Designing a minibinder for a DksA C4-type domain-containing protein

Target, from unclassified Chloroflexota: MDKAQLEALQKFLLIEQTQVMAELEQAERDSRENAEDQTAEGAWDSDAAGDISEEERILVERSHLVAHLKEINEALARIEQGTYGFSLVSGKPIPLERLEALPWATCLVGEQENR

Starting binder: SSRIKELIEMIRKNPPSEIVLELKSRGSNEDYDGNELYTAVRQMKRLLKELGSGKSSLSESTKEENRKRLDKLAKIVLDVLQ

Predicted structure:
Amino acid sequence: MDKAQLEALQKFLLIEQTQVMAELEQAERDSRENAEDQTAEGAWDSDAAGDISEEERILVERSHLVAHLKEINEALARIEQGTYGFSLVSGKPIPLERLEALPWATCLVGEQENR
Amino acid sequence: SSRIKELIEMIRKNPPSEIVLELKSRGSNEDYDGNELYTAVRQMKRLLKELGSGKSSLSESTKEENRKRLDKLAKIVLDVLQ
């Protein structure tokens, strides 16, 4: 992987980091607002089952966003350390096509499942 | 293909977490990493929004790169449905 390719992947990671952080902040605001609605008298008059489903969706999205942010930060750290592009499972080079689609990838296809 | 078009429509209309749940309910590969599927779907949704903005601020080379990335991601996601 040449320097220009590495720089492009780093830019991708930085853009994604910014967007994930913004979405995580929005998810946290939505969770706080939903919890406040559940404690207000108005929330008692609403469809409580619908409010619970919305809270569950917010929590699931937040969980995914938190995990994704961690992957991005770790990929950026590997770029800084000079270890980016190698599988954390096998040490083999990760194919460039895989990194171009998923720059946060840590392993080759087939290495991810219950390793 | 028609599978890619169907996936794109699903992604346009629904949050990524709902798409992941739908794809896992249809797919035979239960051990597929749900977080990788989520992040792939999330990236597809963002690229579709950027390409659909219609603004001239994106260069043609950037639009082409986004289309290529979108195609690669769609193939990753559809592999779950095998």

All structures and binding outcomes here come from computation, not from experimental measurement.

1. The first mutant is Asn35→Thr + Arg42→Tyr, both in binder helix 3. Asn35 hydrogen-bonds to target His64 and Glu71, while Arg42 forms salt bridges with target Glu16 and Glu23 and lies against Leu65. The modelled interaction gets much weaker, and no reliable bound arrangement emerges. Losing a positive charge beside the glutamates is a plausible cause, but the two mutations cannot be judged separately. The starting binder remains the working design.

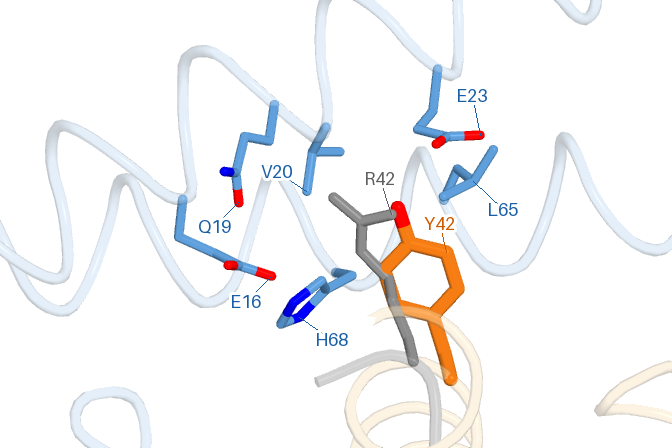
Arg42→Tyr near target Glu16, Glu23 and Leu65, with the old side chain gray, the new one orange and target residues blue. The close-ups each come from a single predicted structure, whose polar contacts are dashed; a bond that most other predictions lack is treated as absent in the text.

2. Arg69→Lys, in helix 4, replaces a side chain that rests on target Phe12 and hydrogen-bonds to the backbone of Glu100. Predicted binding is essentially unchanged, and the mutation is not kept. Lysine lies against target Glu100 and Ala101, while binder Lys72 switches its salt bridge from target Glu100 to Glu97. The new contacts may offset those lost.

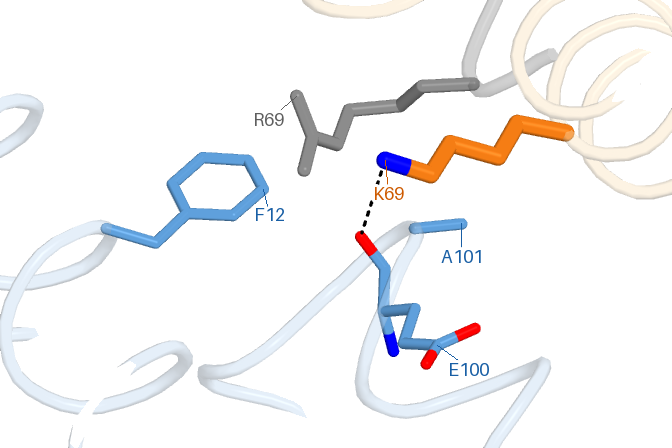
Arg69→Lys with target Phe12, Glu100 and Ala101.

3. Ser17→Asn alters a helix 2 residue that hydrogen-bonds to target Glu61 through both backbone and side chain. The mutation is expected to reduce affinity and is dropped. Asparagine only grazes target Val60, and binder Tyr38 also loses its hold on Glu61. A small hydroxyl side chain probably fits this site in a way that a larger one cannot.

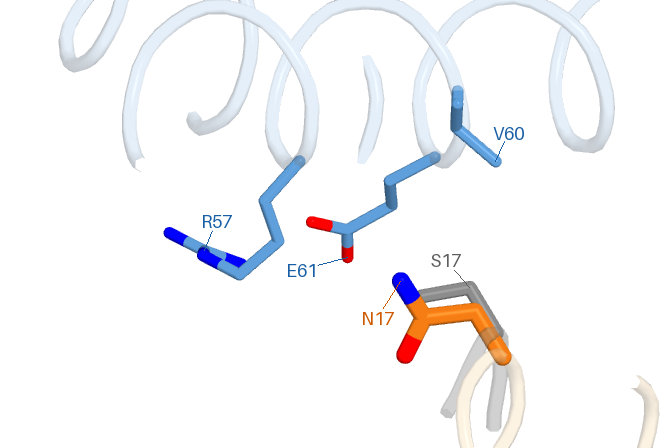
Ser17→Asn with target Arg57, Val60 and Glu61.

4. Thr39→Gln changes a helix 3 residue that sits against target His68 and Trp104 and hydrogen-bonds to the latter. The modelled interaction is about as strong as before, so the working design keeps threonine. Glutamine retains only the His68 contact, suggesting that this position's link to Trp104 is dispensable.

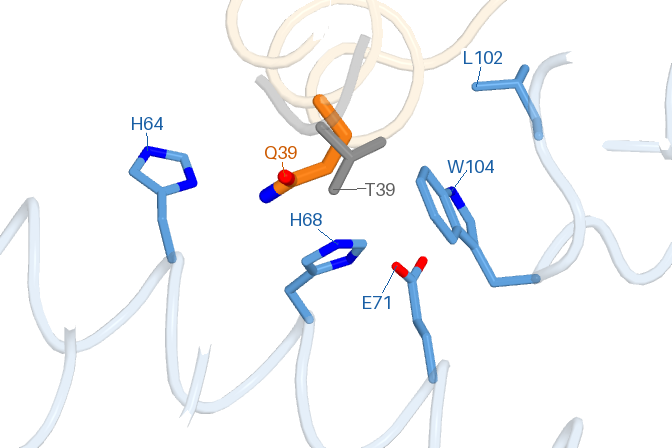
Thr39→Gln with target His68 and Trp104.

5. Ala40→His enlarges a helix 3 residue that just brushes target Leu102. This is predicted to impair binding severely, and alanine stays. With no dependable model of the complex, the cause is uncertain, but a bulky polar ring may be hard to accommodate beside the leucine.

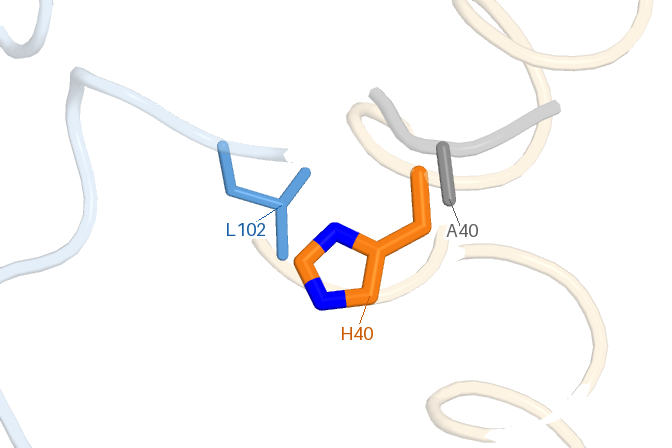
Ala40→His with target Leu102.

6. Ile76→Leu exchanges isomers in helix 4, where isoleucine nestles against target Leu102. The modelled interaction gets weaker, and the mutant is set aside. Leucine makes only glancing contact with target Arg98 and Leu102. Both side chains are hydrophobic, so shape is the likely explanation: isoleucine branches closer to the backbone and fills space differently.

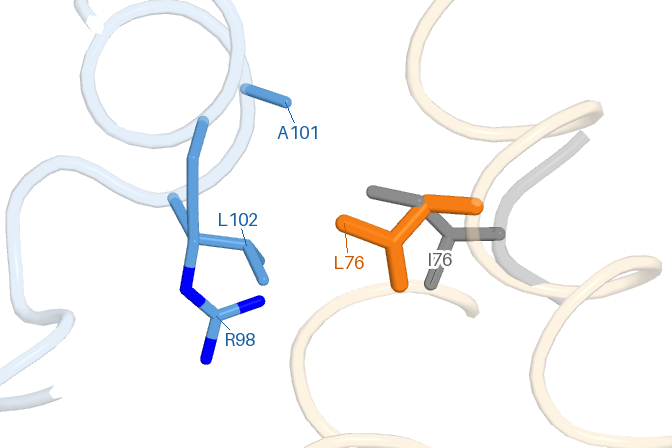
Ile76→Leu with target Arg98 and Leu102.

7. Pro16→Ala affects a helix 2 residue with only a faint contact to target Glu61. Affinity is expected to fall, so proline is retained. Alanine has no lasting target contact, but that small loss hardly explains the result. Proline's rigid ring may help position the neighbouring binder Ser17.

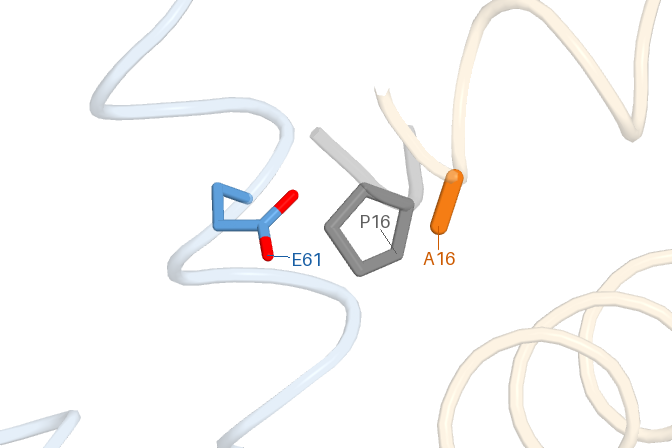
Pro16→Ala with target Glu61.

8. Tyr38→Trp, in helix 3, replaces a ring that hydrogen-bonds to target Glu61 and lies against Glu61 and His64. The mutation is predicted to improve binding, and this mutant becomes the working design. Tryptophan keeps the hydrogen bond and spreads across target His64, Leu65 and His68. Its larger ring probably covers more of the target helix while still offering Glu61 a donor.

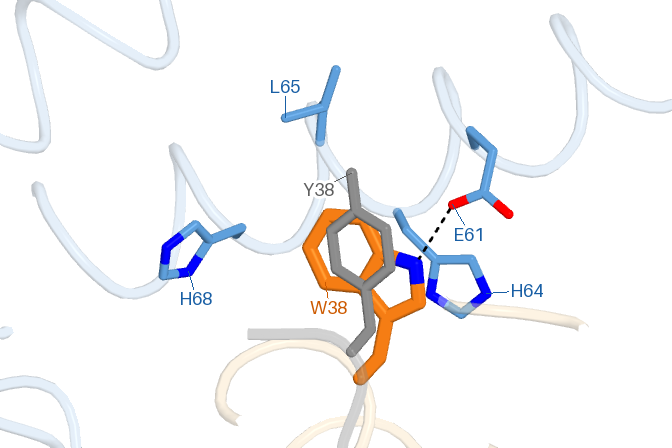
Tyr38→Trp with target Glu61, His64, Leu65 and His68.

9. Pro15→Lys puts a positive charge in a binder loop, where proline leans on target Glu61. Predicted affinity hardly moves, and the mutation is left out. Lysine forms a salt bridge with target Glu54 and runs alongside Arg57 and Glu61. An exposed salt bridge often gains little, because water competes for both charges, and that may apply here.

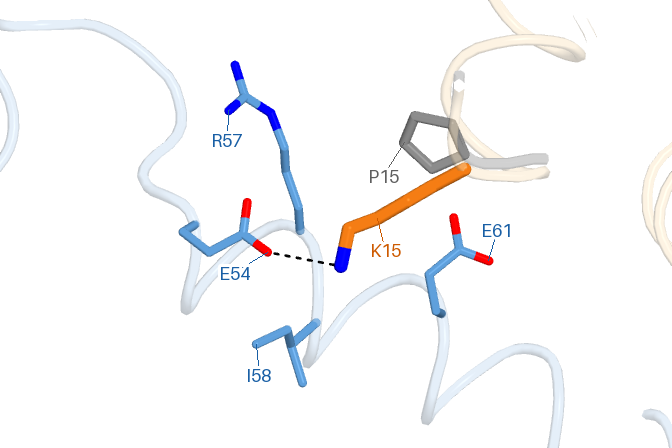
Pro15→Lys with target Glu54, Arg57 and Glu61.

10. Gln43→Ser shortens a helix 3 residue that hydrogen-bonds to target Glu16 and touches Trp104. The modelled interaction gets stronger, and Ser43 joins Trp38 in the working design. Serine keeps the Glu16 bond but gives up Trp104. Elsewhere, binder Glu36 gains a hydrogen bond to target Gln112, and binder Leu73 loses contact with target Leu102. Making the Glu16 bond with a shorter side chain may let the helix settle more comfortably.

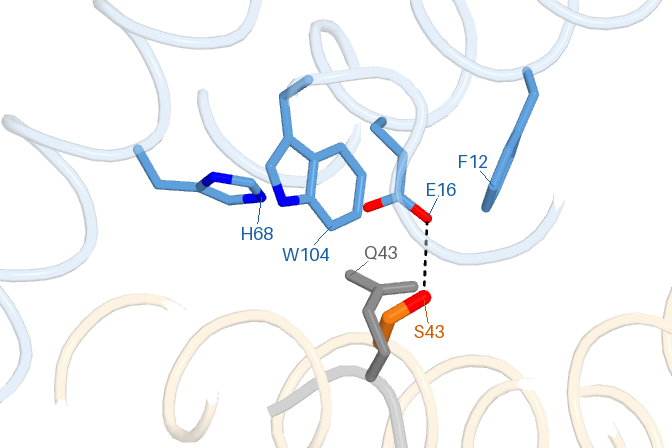
Gln43→Ser with target Glu16 and Trp104.

11. Leu73→Glu introduces an acid in helix 4, where leucine sits against target Ala101. A large drop in affinity is predicted, and the mutant is discarded. No credible bound structure is obtained. Burying a charge against a nonpolar patch is costly, which probably explains the result, although the binder's own fold could also suffer.

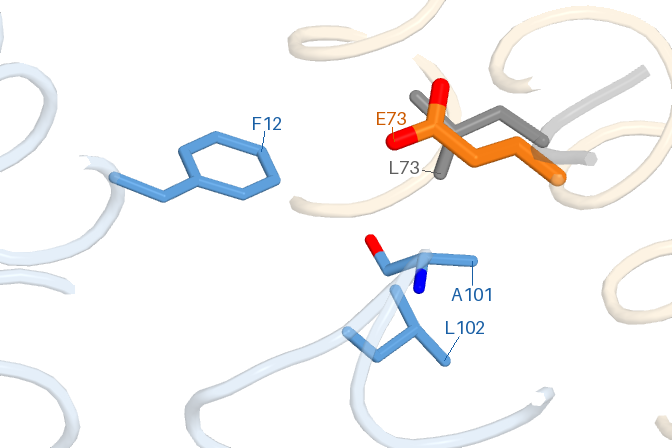
Leu73→Glu with target Phe12, Ala101 and Leu102.

12. Tyr32→Lys changes a binder loop residue that has no persistent target contact. It is expected to reduce affinity and is not carried forward. Lysine skims target Gln112, which loses its hydrogen bond to binder Glu36, and binder Asn35 trades target Glu71 for His64. The effect seems indirect, perhaps arising from a change in the loop's shape.

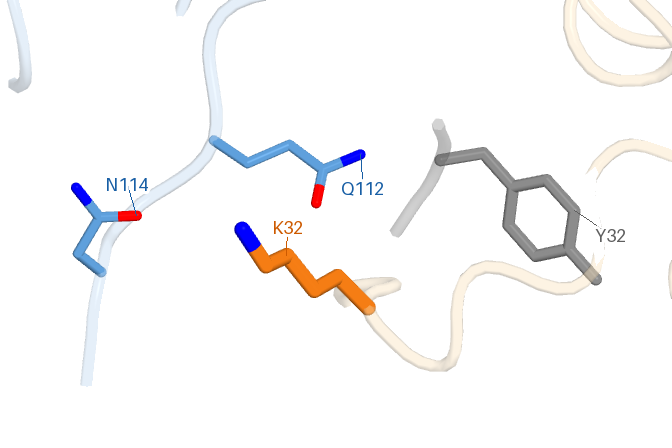
Tyr32→Lys with target Gln112 and Asn114, the old binder overlaid on the new pose.

13. Glu18→Lys + Ala40→Leu combines mutations in helices 2 and 3. In the working design, Glu18 lightly touches target Arg57 and Glu61, and Ala40 lightly touches target Leu102. Together they are predicted to impair binding, and neither is kept. Lys18 makes no stable target contact. Leu40 does meet Leu102, but binder Ile76 loses that contact, and binder Thr39 loses its bond to target Trp104. Crowding at position 40 would agree with the histidine mutant, though the charge reversal near Arg57 could equally be responsible.

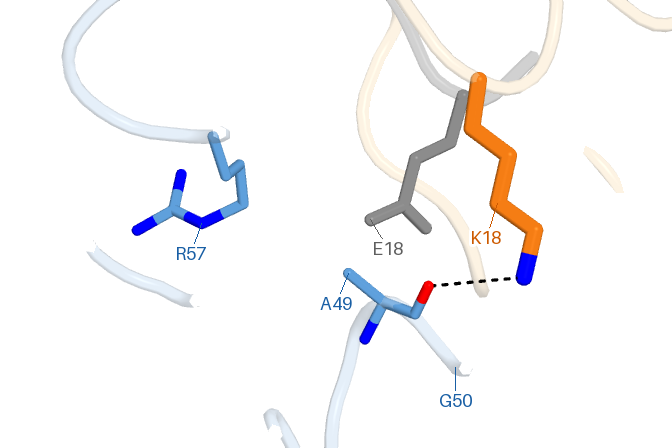
Glu18→Lys with target Ala49, Gly50 and Arg57.

14. Glu36→Phe replaces a helix 3 acid that forms a salt bridge with target Arg98, hydrogen-bonds to Gln112 and rests against Leu102. The modelled interaction gets far weaker, so glutamate stays. Phenylalanine preserves only the Leu102 contact, and binder Ser17 loses its bonds to target Glu61. Hydrophobic contact apparently cannot substitute for the charge pairing.

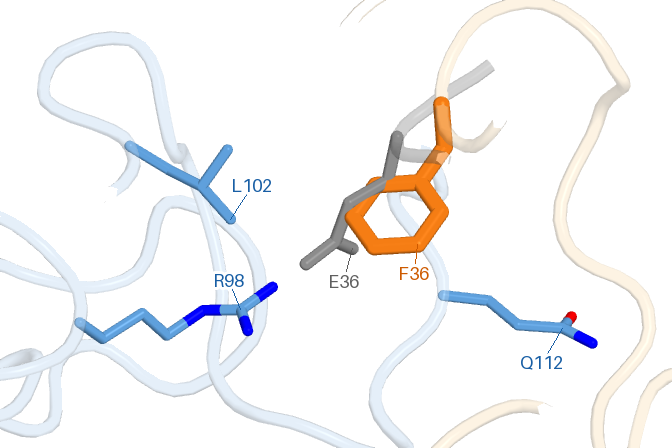
Glu36→Phe with target Arg98, Leu102 and Gln112.

15. Ser17→Glu + Glu36→Arg changes both the serine bonded to target Glu61 and the glutamate paired with target Arg98. The combination is expected to reduce affinity sharply and is rejected. Glu17 lies against target Arg57 without bonding to Glu61, Arg36 brings its positive charge close to Arg98, and binder Trp38 loses its Glu61 bond. Repulsion and lost hydrogen bonds probably both matter, but their shares are unknown.

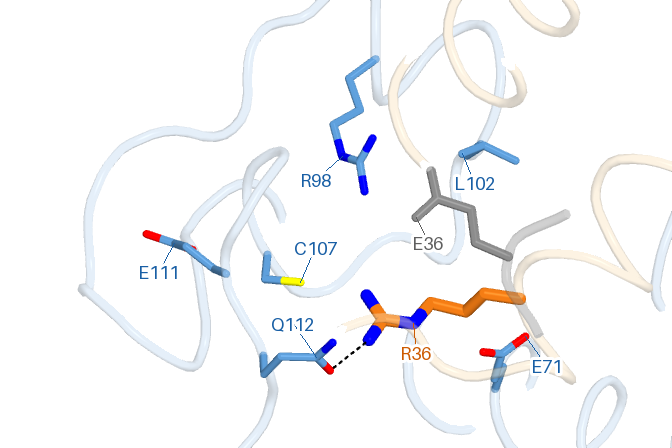
Glu36→Arg with target Arg98, Leu102 and Gln112.

16. Thr62→Glu + Asp79→Lys alters two helix 4 residues, neither in regular contact with the target. The pair is expected to enhance affinity and enters the working design. Glu62 only just reaches target Lys11, and Lys79 stays clear of the target, so direct contacts do not explain the gain. Longer-range electrostatics or a steadier helix might, but neither mutation can be credited alone.

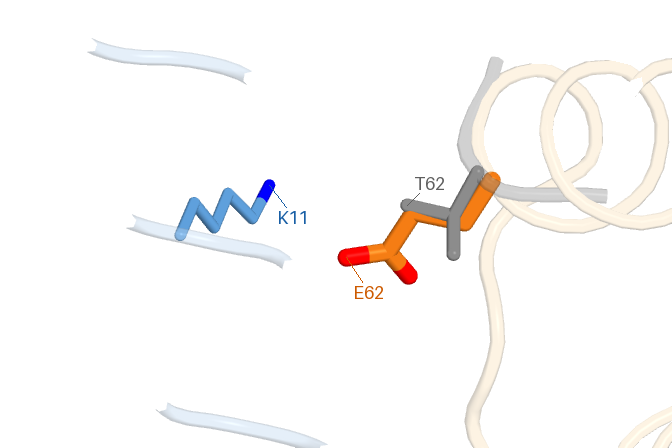
Thr62→Glu with target Lys11.

The best design overall carries Tyr38→Trp + Gln43→Ser + Thr62→Glu + Asp79→Lys. It is predicted to bind far better than the starting binder, and its interface is modelled with confidence.

Final binder: SSRIKELIEMIRKNPPSEIVLELKSRGSNEDYDGNELWTAVRSMKRLLKELGSGKSSLSESEKEENRKRLDKLAKIVLKVLQ

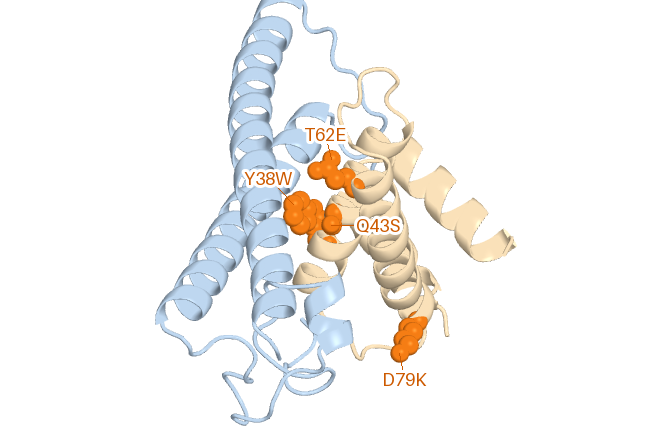
The whole final complex, with the target pale blue, the binder pale orange and the side chains that differ from the start shown as orange spheres.

The predictions favor an interface centred on binder helix 3. Position 38 suits a large aromatic hydrogen-bond donor that covers target His64, Leu65 and His68 and reaches Glu61. Position 36 calls for an acid facing target Arg98, and position 43 for a short donor to target Glu16. Binder Arg42 and Arg46 supply positive charge to the acidic patch around target Glu16, and binder Asn35 bonds to target Glu71, although none of these three is tested alone.

On one side, the models prefer binder Pro16 followed by a small Ser17 bonded to target Glu61. On the other, they prefer hydrophobic Leu73 and Ile76 against target Ala101 and Leu102. Binder positions 15, 39 and 69 tolerate the substitutions tried, while Tyr32, which meets target Val109 in the final model, is worth keeping, as is the Glu62 and Lys79 pair. The predictions argue against larger side chains at binder positions 17 and 40, an acid at 73, and removing or reversing the charge at 36.